Student: The target is HicB-like antitoxin of toxin-antitoxin system domain-containing protein.

Target sequence: MFNYAVKLERDDDSGTFIVSCRDLPLLNSVGDSKEEALLEAVDGIVTALSIEIDERRPIPAASAPQAGEYVIALPVLVAMKAALHNAMIETGTRKADLARKLGQKAPQIDRLLDVEHSSKVETVELALHQLNKTVNVNIESHAR

Starting binder: GLIEELAELLRKRFPLKVRGIDPERYEELKKEAKEVVSKLSREIQSKFVQVLPFINRIPEDMSPEEAEKKFEKYLEMALQ

A model of the two together, with the target as the first chain:
């Protein structure tokens, strides 16, 4: 699960709000209001994940939220790509191996692992299936 | 230094994203920036996480002038 709990703090010097995450030390999102900072945190998390993927680090599971924290819902495609990356690390699967399994070229695999690129969900799902991962979708109502 | 090199790459990338032009050049600059980021300490990487999301996805309802102002603000914060 990649719905990260984040902490929001106001920086009195700049008057901005800063968002950080215990699970993602790289996250350092800002906004001019609480609402803007939390919206920017979605993209901030995506960016932090992009760096971790490029550095070939495992993407940590989200911790349970503590009091005062906010849970950030990530785009489903981003979460699927993070899971794909982790599955590749888990299985020792290289990009070339995945390219062969999918009948695709190297640049196509690069895009599948790029959380900032809009890939077809079915292609990411197929890649996950090649690594013995099944995607299950859960939809919940949320306030606000 | 590496910090200056990254800032320059981001300044070149930002207008292409704002205007929605030259996607091939944008992707080249993105790749170059990623290579520089990989050479930075995690502390410095975290500072640039303030800027990179904004460059990568600019809000649809934000004017180019507002986008440029926010880009400059976030980049200056990262360079401190």
């Amino acid at each position: 699960m990649f719905n990260y709990a984040v902490k929001l703090e106001r920086d009195d010097d700049s008057g901005t709000f800063i968002v950080s995450c215990r699970d993602l030390p790289l996250l350092n999102s800002v906004g001019d209001s609480k609402e803007e900072a939390l919206l920017e945190a979605v993209d901030g998390i995506v960016t932090a994940l992009s760096i971790e993927i490029d550095e070939r680090r495992p993407i940590p599971a989200a911790s349970a939220p503590q009091a005062g924290e906010y849970v950030i819902a990530l785009p489903v495609l981003v979460a699927m790509k993070a899971a794909l990356h982790n599955a590749m690390i888990e299985t020792g699967t290289r990009k070339a191996d995945l390219a062969r399994k999918l009948g695709q070229k190297a640049p196509q695999i690069d895009r599948l692992l790029d959380v900032e690129h809009s890939s077809k969900v079915e292609t990411v799902e197929l890649a996950l299936h090649q690594l013995n991962k099944t995607v299950n979708v859960n939809i919940e109502s949320h306030a606000r | 230094g590496l910090i200056e090199e990254l800032a320059e790459l981001l300044r070149k990338r930002f207008p292409l994203k704002v205007r929605g032009i030259d996607p091939e050049r944008y992707e080249e600059l993105k790749k170059e920036a990623k290579e520089v980021v990989s050479k930075l300490s995690r502390e410095i990487q975290s500072k640039f996480v303030q800027v990179l999301p904004f460059i990568n996805r600019i809000p649809e309802d934000m004017s180019p002038e507002e986008a440029e102002k926010k880009f400059e603000k976030y980049l200056e914060m990262a360079l401190q």

Every structure and binding outcome here comes from computation rather than experiment.

What does K47L/K73L in the binder do to the strength of the complex?

Tutor: It is predicted to weaken it greatly. In the starting binder, Lys47 on helix 3 only grazes target Asn28, while Lys73 on helix 4 forms a salt bridge with target Asp32. With both changed to leucine, no reliable binding pose emerges. Losing positive charge against an acidic target may hurt, but the two effects can't be separated.

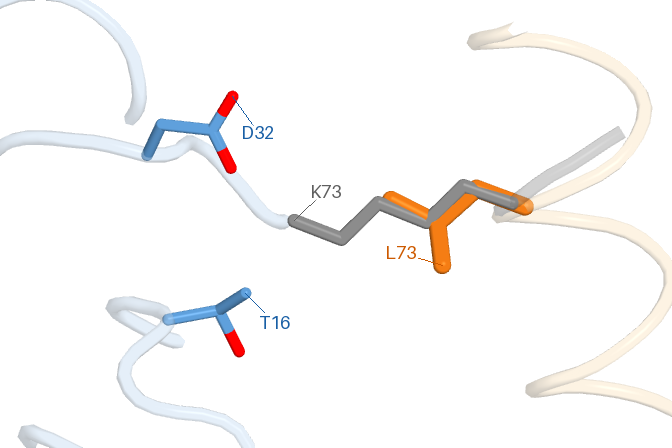
K73L laid onto the earlier design's pose, with the old side chain in gray, the new one in orange, and target Thr16 and Asp32 in blue. Only one of the repeated predictions is pictured each time, with dashes for its possible hydrogen bonds; the text follows the consensus of the predictions, so the two can differ.

Student: Would the K47E variant be preferred over the best design so far for engaging the target?

Tutor: No, the starting design is predicted to bind far better. The variant can't be placed with confidence, which Lys47's marginal contact with target Asn28 doesn't explain. Reversing the charge may repel the target's acidic surface.

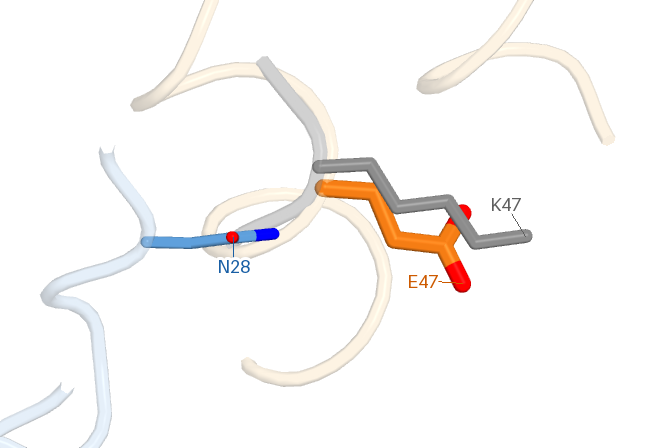
K47E, shown with target Asn28.

Student: Briefly: Q45M and binding?

Tutor: It impairs predicted binding severely. Binder Gln45 on helix 3 lightly brushes target Leu26, Ile51 and Glu55, and methionine leaves the docking uncertain. A polar side chain may suit this spot, though such faint contacts don't account for so large a loss.

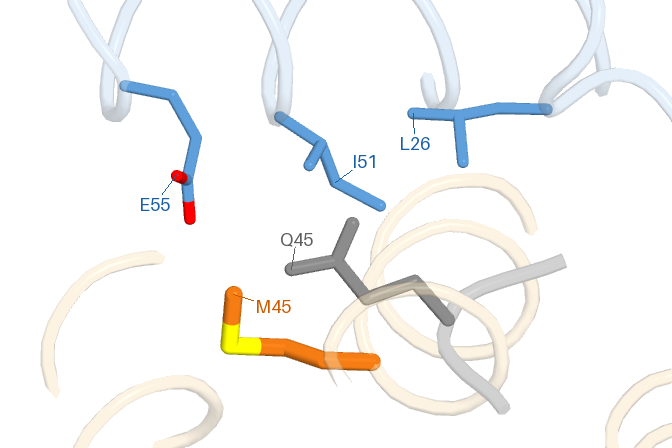
Q45M laid onto the earlier design's pose, with target Leu26, Ile51 and Glu55.

Student: What does S46H/K70N do to the strength of the complex?

Tutor: It weakens the modelled complex sharply, leaving no dependable pose. Binder Ser46 on helix 3 rests against target Leu26 and hydrogen-bonds to its backbone, while binder Lys70 on helix 4 pairs with target Asp32 and Glu36. Histidine may be too bulky, and asparagine cannot keep the salt bridges. Either could be responsible.

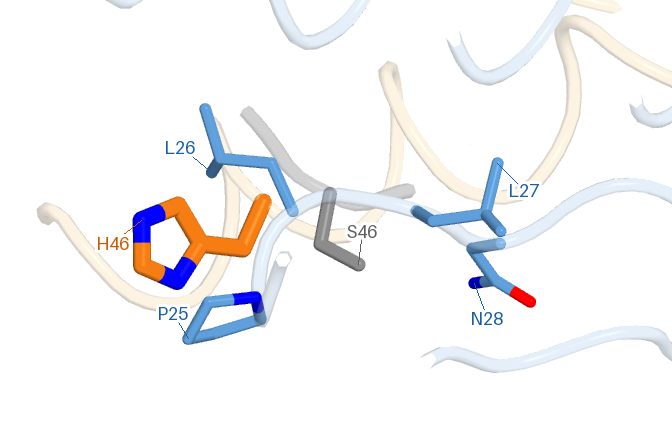
S46H laid onto the earlier design's pose, with target Pro25, Leu26, Leu27 and Asn28.

Student: Would R42Y/S46A be preferred over the best design so far?

Tutor: No, the starting design is expected to bind better. Its Arg42, on helix 3, lies against target Leu26 and Arg57 and forms a salt bridge with target Glu52. Tyrosine keeps that packing and reaches target Pro25, but offers Glu52 only a hydrogen bond. Binder Ala46 still touches target Leu26, without serine's bond to the backbone. Binder Gln45 gains a hydrogen bond to target Arg57, apparently too little to compensate.

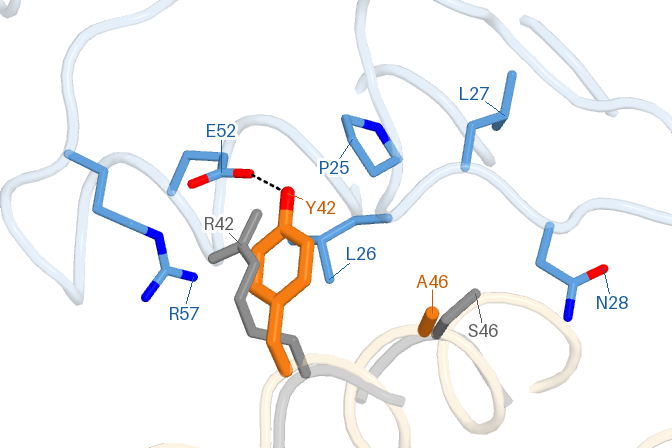
R42Y/S46A, with target residues including Pro25, Leu26, Glu52 and Arg57.

Student: Briefly: K30R/Q45M and binding?

Tutor: Predicted binding is badly impaired, and the pose becomes uncertain. Binder Lys30 on helix 2 forms salt bridges with target Asp114 and Glu116, which arginine could in principle retain. Q45M already does large damage alone, so we learn little about K30R.

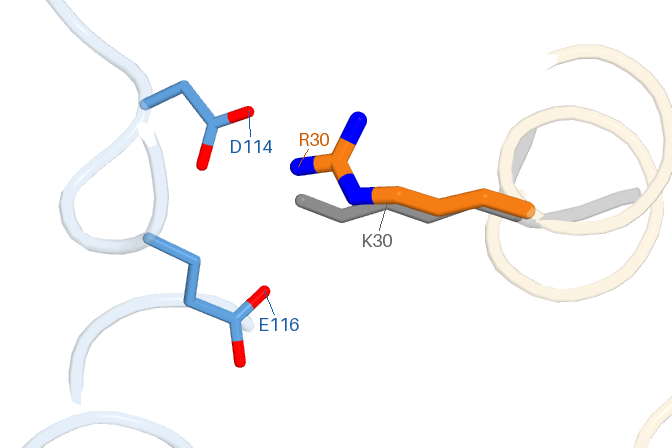
K30R laid onto the earlier design's pose, with target Asp114 and Glu116.

Student: What does R42D do to the strength of the complex?

Tutor: It weakens it greatly in the prediction, with no trustworthy docking. Binder Arg42 sits close to the like charge of target Arg57, so an acid might look attractive. But aspartate gives up the salt bridge to target Glu52, may repel it, and is probably too short to cover target Leu26.

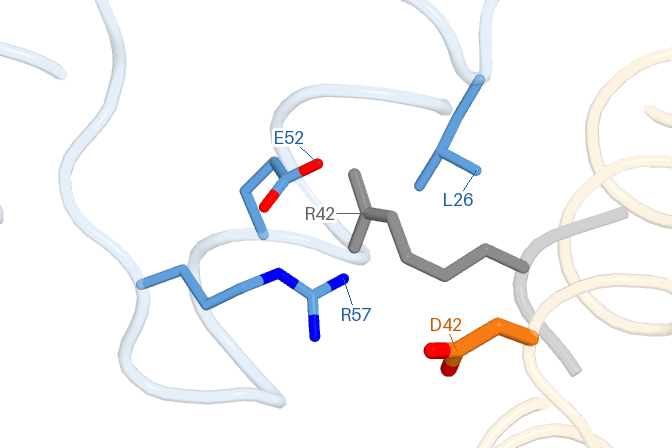
R42D, shown with target Leu26, Glu52 and Arg57.

Student: Would Q45H/L52N be preferred for engaging the target?

Tutor: No, the starting design has far better predicted binding, and the variant finds no convincing pose. Binder Leu52 on helix 3 leans on target Thr47, a contact that polar asparagine may serve poorly. Histidine also replaces binder Gln45, which has already looked sensitive, so the cause is unresolved.

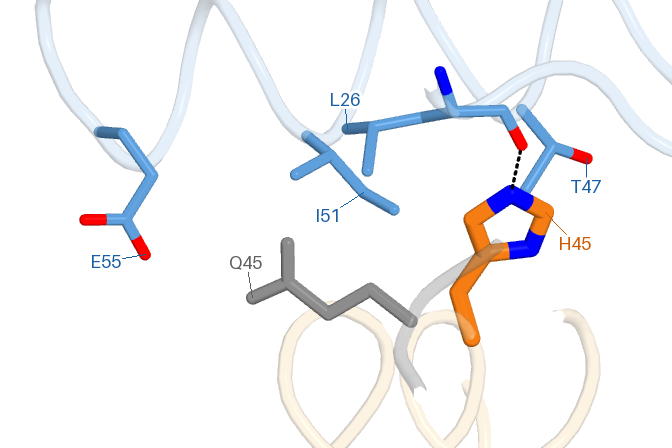
Q45H, shown with target Leu26, Thr47, Ile51 and Glu55.

Student: Briefly: R42P/S46A and binding?

Tutor: It impairs computed binding. Binder Pro42 loses the salt bridge to target Glu52 and only skims target Leu26 and Arg57. Binder Ala46 again touches Leu26 without the hydrogen bond, and binder Gln45 again bonds to target Arg57. Since S46A doesn't appear alone, its share of the loss is unknown.

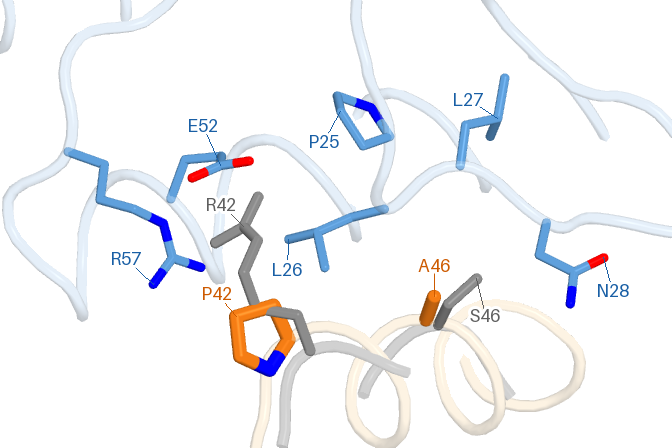
R42P/S46A, with target residues including Leu26, Glu52 and Arg57.

Student: What does M77Y do to the strength of the complex?

Tutor: It is predicted to weaken it. Binder Met77 on helix 4 scarcely reaches target Thr16 and Val30, whereas tyrosine settles against Val30. The contacts don't explain the loss, but they show that added packing need not improve a design.

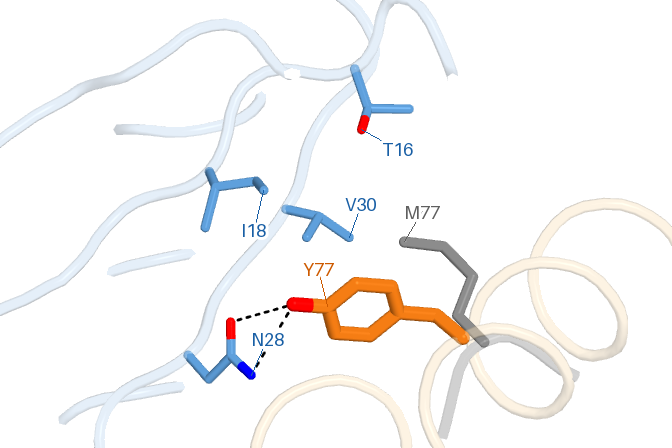
M77Y, shown with target Thr16, Ile18, Asn28 and Val30.

Student: Would Q50N/M77N be preferred over the best design so far?

Tutor: No, the starting design is still expected to bind better. Its Gln50, on helix 3, hydrogen-bonds to target Asn28 and presses against that residue and target Val30. The shorter asparagine only brushes this stretch. Binder Asn77 makes no lasting target contact, and binder Lys73 loses its salt bridge to target Asp32. Either edit could contribute to the loosening.

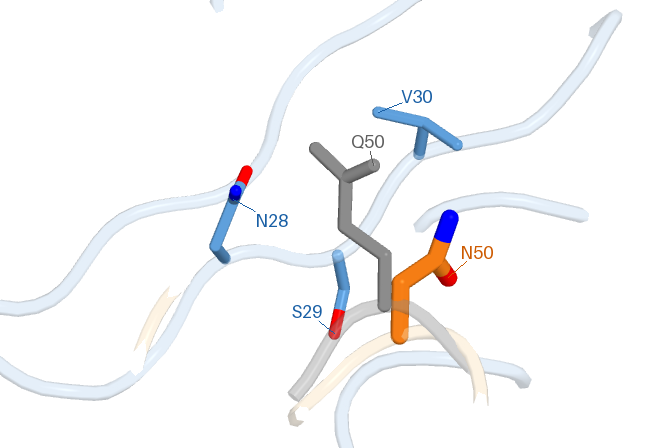
Q50N, shown with target Asn28, Ser29 and Val30.

Student: Briefly: S46N and binding?

Tutor: It impairs predicted binding heavily. Binder Ser46 bonds to the backbone of target Leu26, and although asparagine can also hydrogen-bond, the variant has no reliable pose. Space is probably tight: the designs with histidine or asparagine here lose their pose, while those with alanine keep one.

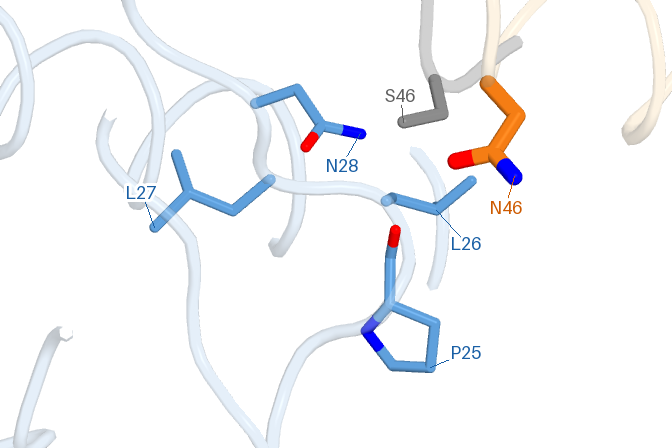
S46N, shown with target Pro25, Leu26, Leu27 and Asn28.

Student: What does R13M/Q50N do to the strength of the complex?

Tutor: It strengthens the modelled complex, and both edits carry forward in the best design so far. Binder position 13, on helix 1, has no persistent target contact as arginine or methionine. Binder Asn50 gives up glutamine's hydrogen bond and only grazes target Asn28, Ser29 and Val30. These contacts don't explain the gain, and neither edit can take the credit alone. Notice that Q50N fares differently with a different partner.

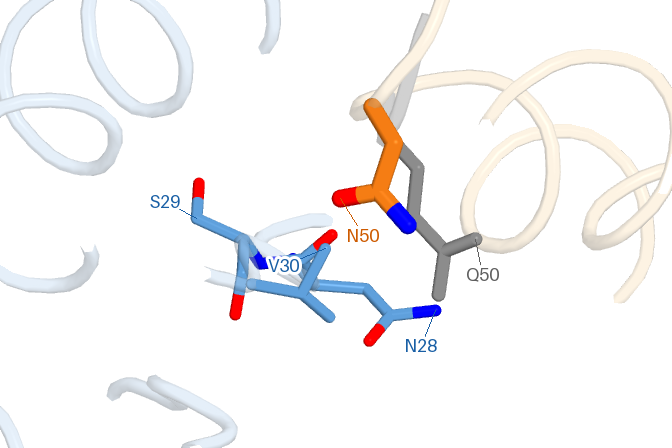
Q50N, with Asn28, Ser29 and Val30 of the target.

Student: Would V37L/R42K be preferred over that design?

Tutor: No, the R13M/Q50N design is predicted to bind far better, and the variant's placement is uncertain. Binder Val37 on helix 2 sits against target Ile51, where leucine might crowd. Lysine keeps the charge of binder Arg42 but lacks its broad, flat tip, which may matter beside target Leu26 and Glu52. Even conservative edits can be costly, though we can't tell which is at fault.

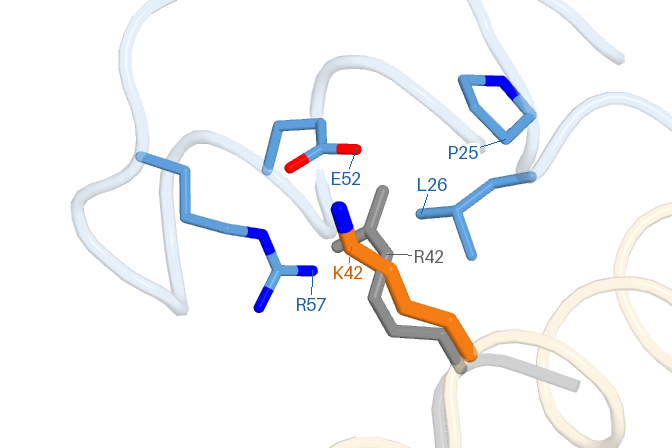
R42K, shown with target Pro25, Leu26, Glu52 and Arg57.

Student: Briefly: L52V/R57P and binding?

Tutor: It greatly impairs computed binding. Binder Val52 still meets target Thr47, as leucine does. The binder's own Arg57, in a loop, forms a salt bridge with target Asp43, whereas proline merely rests against it. Binder Asn56 also loses its hydrogen bond to target Glu116, though binder Asn50 gains contact with target Ser29. The lost charge pair is a plausible cause, but it isn't isolated.

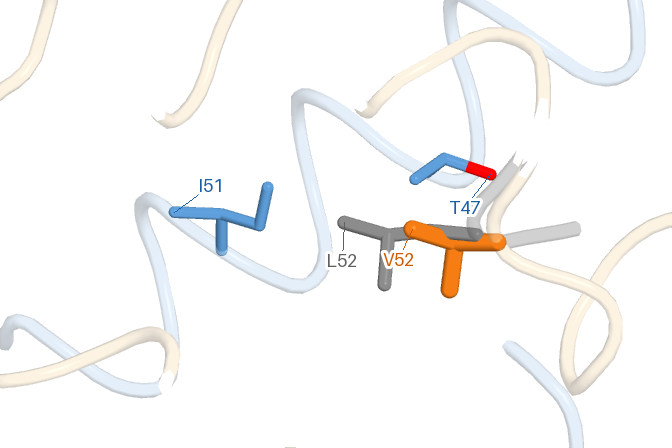
L52V, shown with target Thr47 and Ile51.

Student: What does P53S do to the strength of the complex?

Tutor: It is predicted to strengthen it greatly, so P53S joins R13M/Q50N in the best design so far. Binder Pro53 on helix 3 contacts target Asp43 and Thr47, and serine keeps only Asp43. Nearby, binder Asn50 now nestles against target Ser29 and hydrogen-bonds to the backbone of target Val30, and binder Arg57 adds packing against Asp43. In exchange, binder Val49 loses contact with target Leu27, and binder Asn56 loses its bond to target Glu116. Proline lacks a backbone hydrogen-bond donor and constrains a helix, so replacing it may let helix 3 seat more favorably.

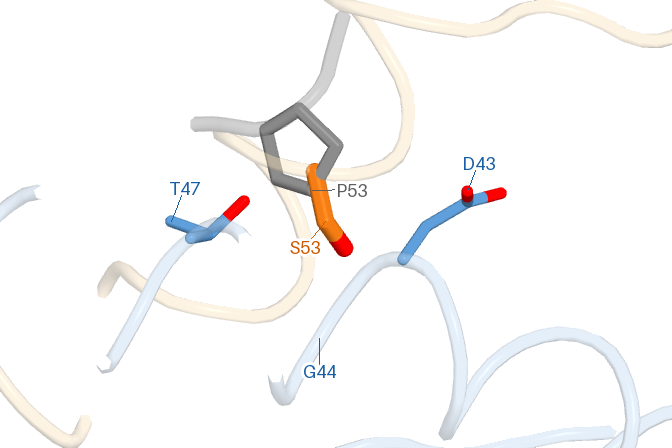
P53S, shown with target Asp43, Gly44 and Thr47.

Student: Would S38H/V49Q be preferred over the best design so far?

Tutor: No, the design without these edits is expected to bind far better. Binder Val49 on helix 3 fits against target Leu26, Gly44 and Thr47, and glutamine keeps only Thr47. The backbones of binder Ser46 and Asn50 lose their hydrogen bonds to target Asn28, and binder Leu52 comes off Thr47. On helix 2, S38H just trades a faint contact with target Glu55 for one with target Asp54. That suggests a longer, polar residue at 49 dislodges helix 3, though S38H can't be excluded.

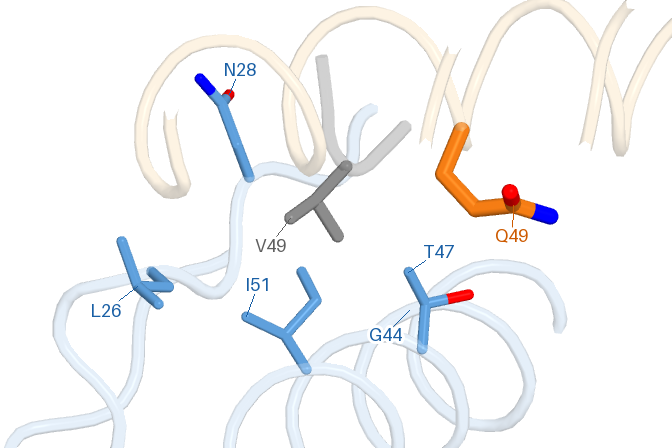
V49Q, shown with target Leu26, Asn28, Gly44, Thr47 and Ile51.

Student: Which design is best overall?

Tutor: The one carrying R13M/Q50N/P53S, which is predicted to bind far better than the start and has a confidently modelled interface.

Its sequence: GLIEELAELLRKMFPLKVRGIDPERYEELKKEAKEVVSKLSREIQSKFVNVLSFINRIPEDMSPEEAEKKFEKYLEMALQ

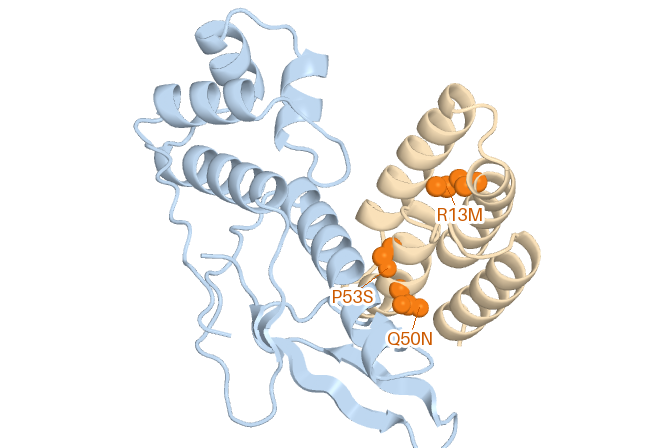
The whole final complex, with the target in pale blue, the binder in pale orange, and side chains that differ from the start as orange spheres.

Student: What does this target want from a binder?

Tutor: The predictions favor a closely fitting helix 3 flanked by positive charges. On that helix, they favor arginine at 42 to reach target Glu52 and Leu26, a small hydrogen-bonding serine at 46 for the Leu26 backbone, and a compact nonpolar valine at 49 against target Leu26, Gly44 and Thr47. Binder Val37 and Leu52 add nonpolar contact with target Ile51 and Thr47, respectively. Serine in place of proline at 53 is the clearest single gain, and with it binder Asn50 bonds to the target backbone at Asn28 and Val30.

Around that core, binder Lys30 and Lys34 pair with target Glu116, binder Arg57 with target Asp43, binder Lys70 with target Asp32 and Glu36, and binder Lys73 with Asp32. Binder Tyr74 covers target Val30.

The predictions argue against acids at binder positions 42 and 47, a larger residue at 46, methionine at 45 and tyrosine at 77. More tentatively, since those edits come in pairs, they disfavor polar residues at 49 and 52 and removing the flanking positive charges. They also favor keeping binder Gln45 and Lys47, however slight their contacts look.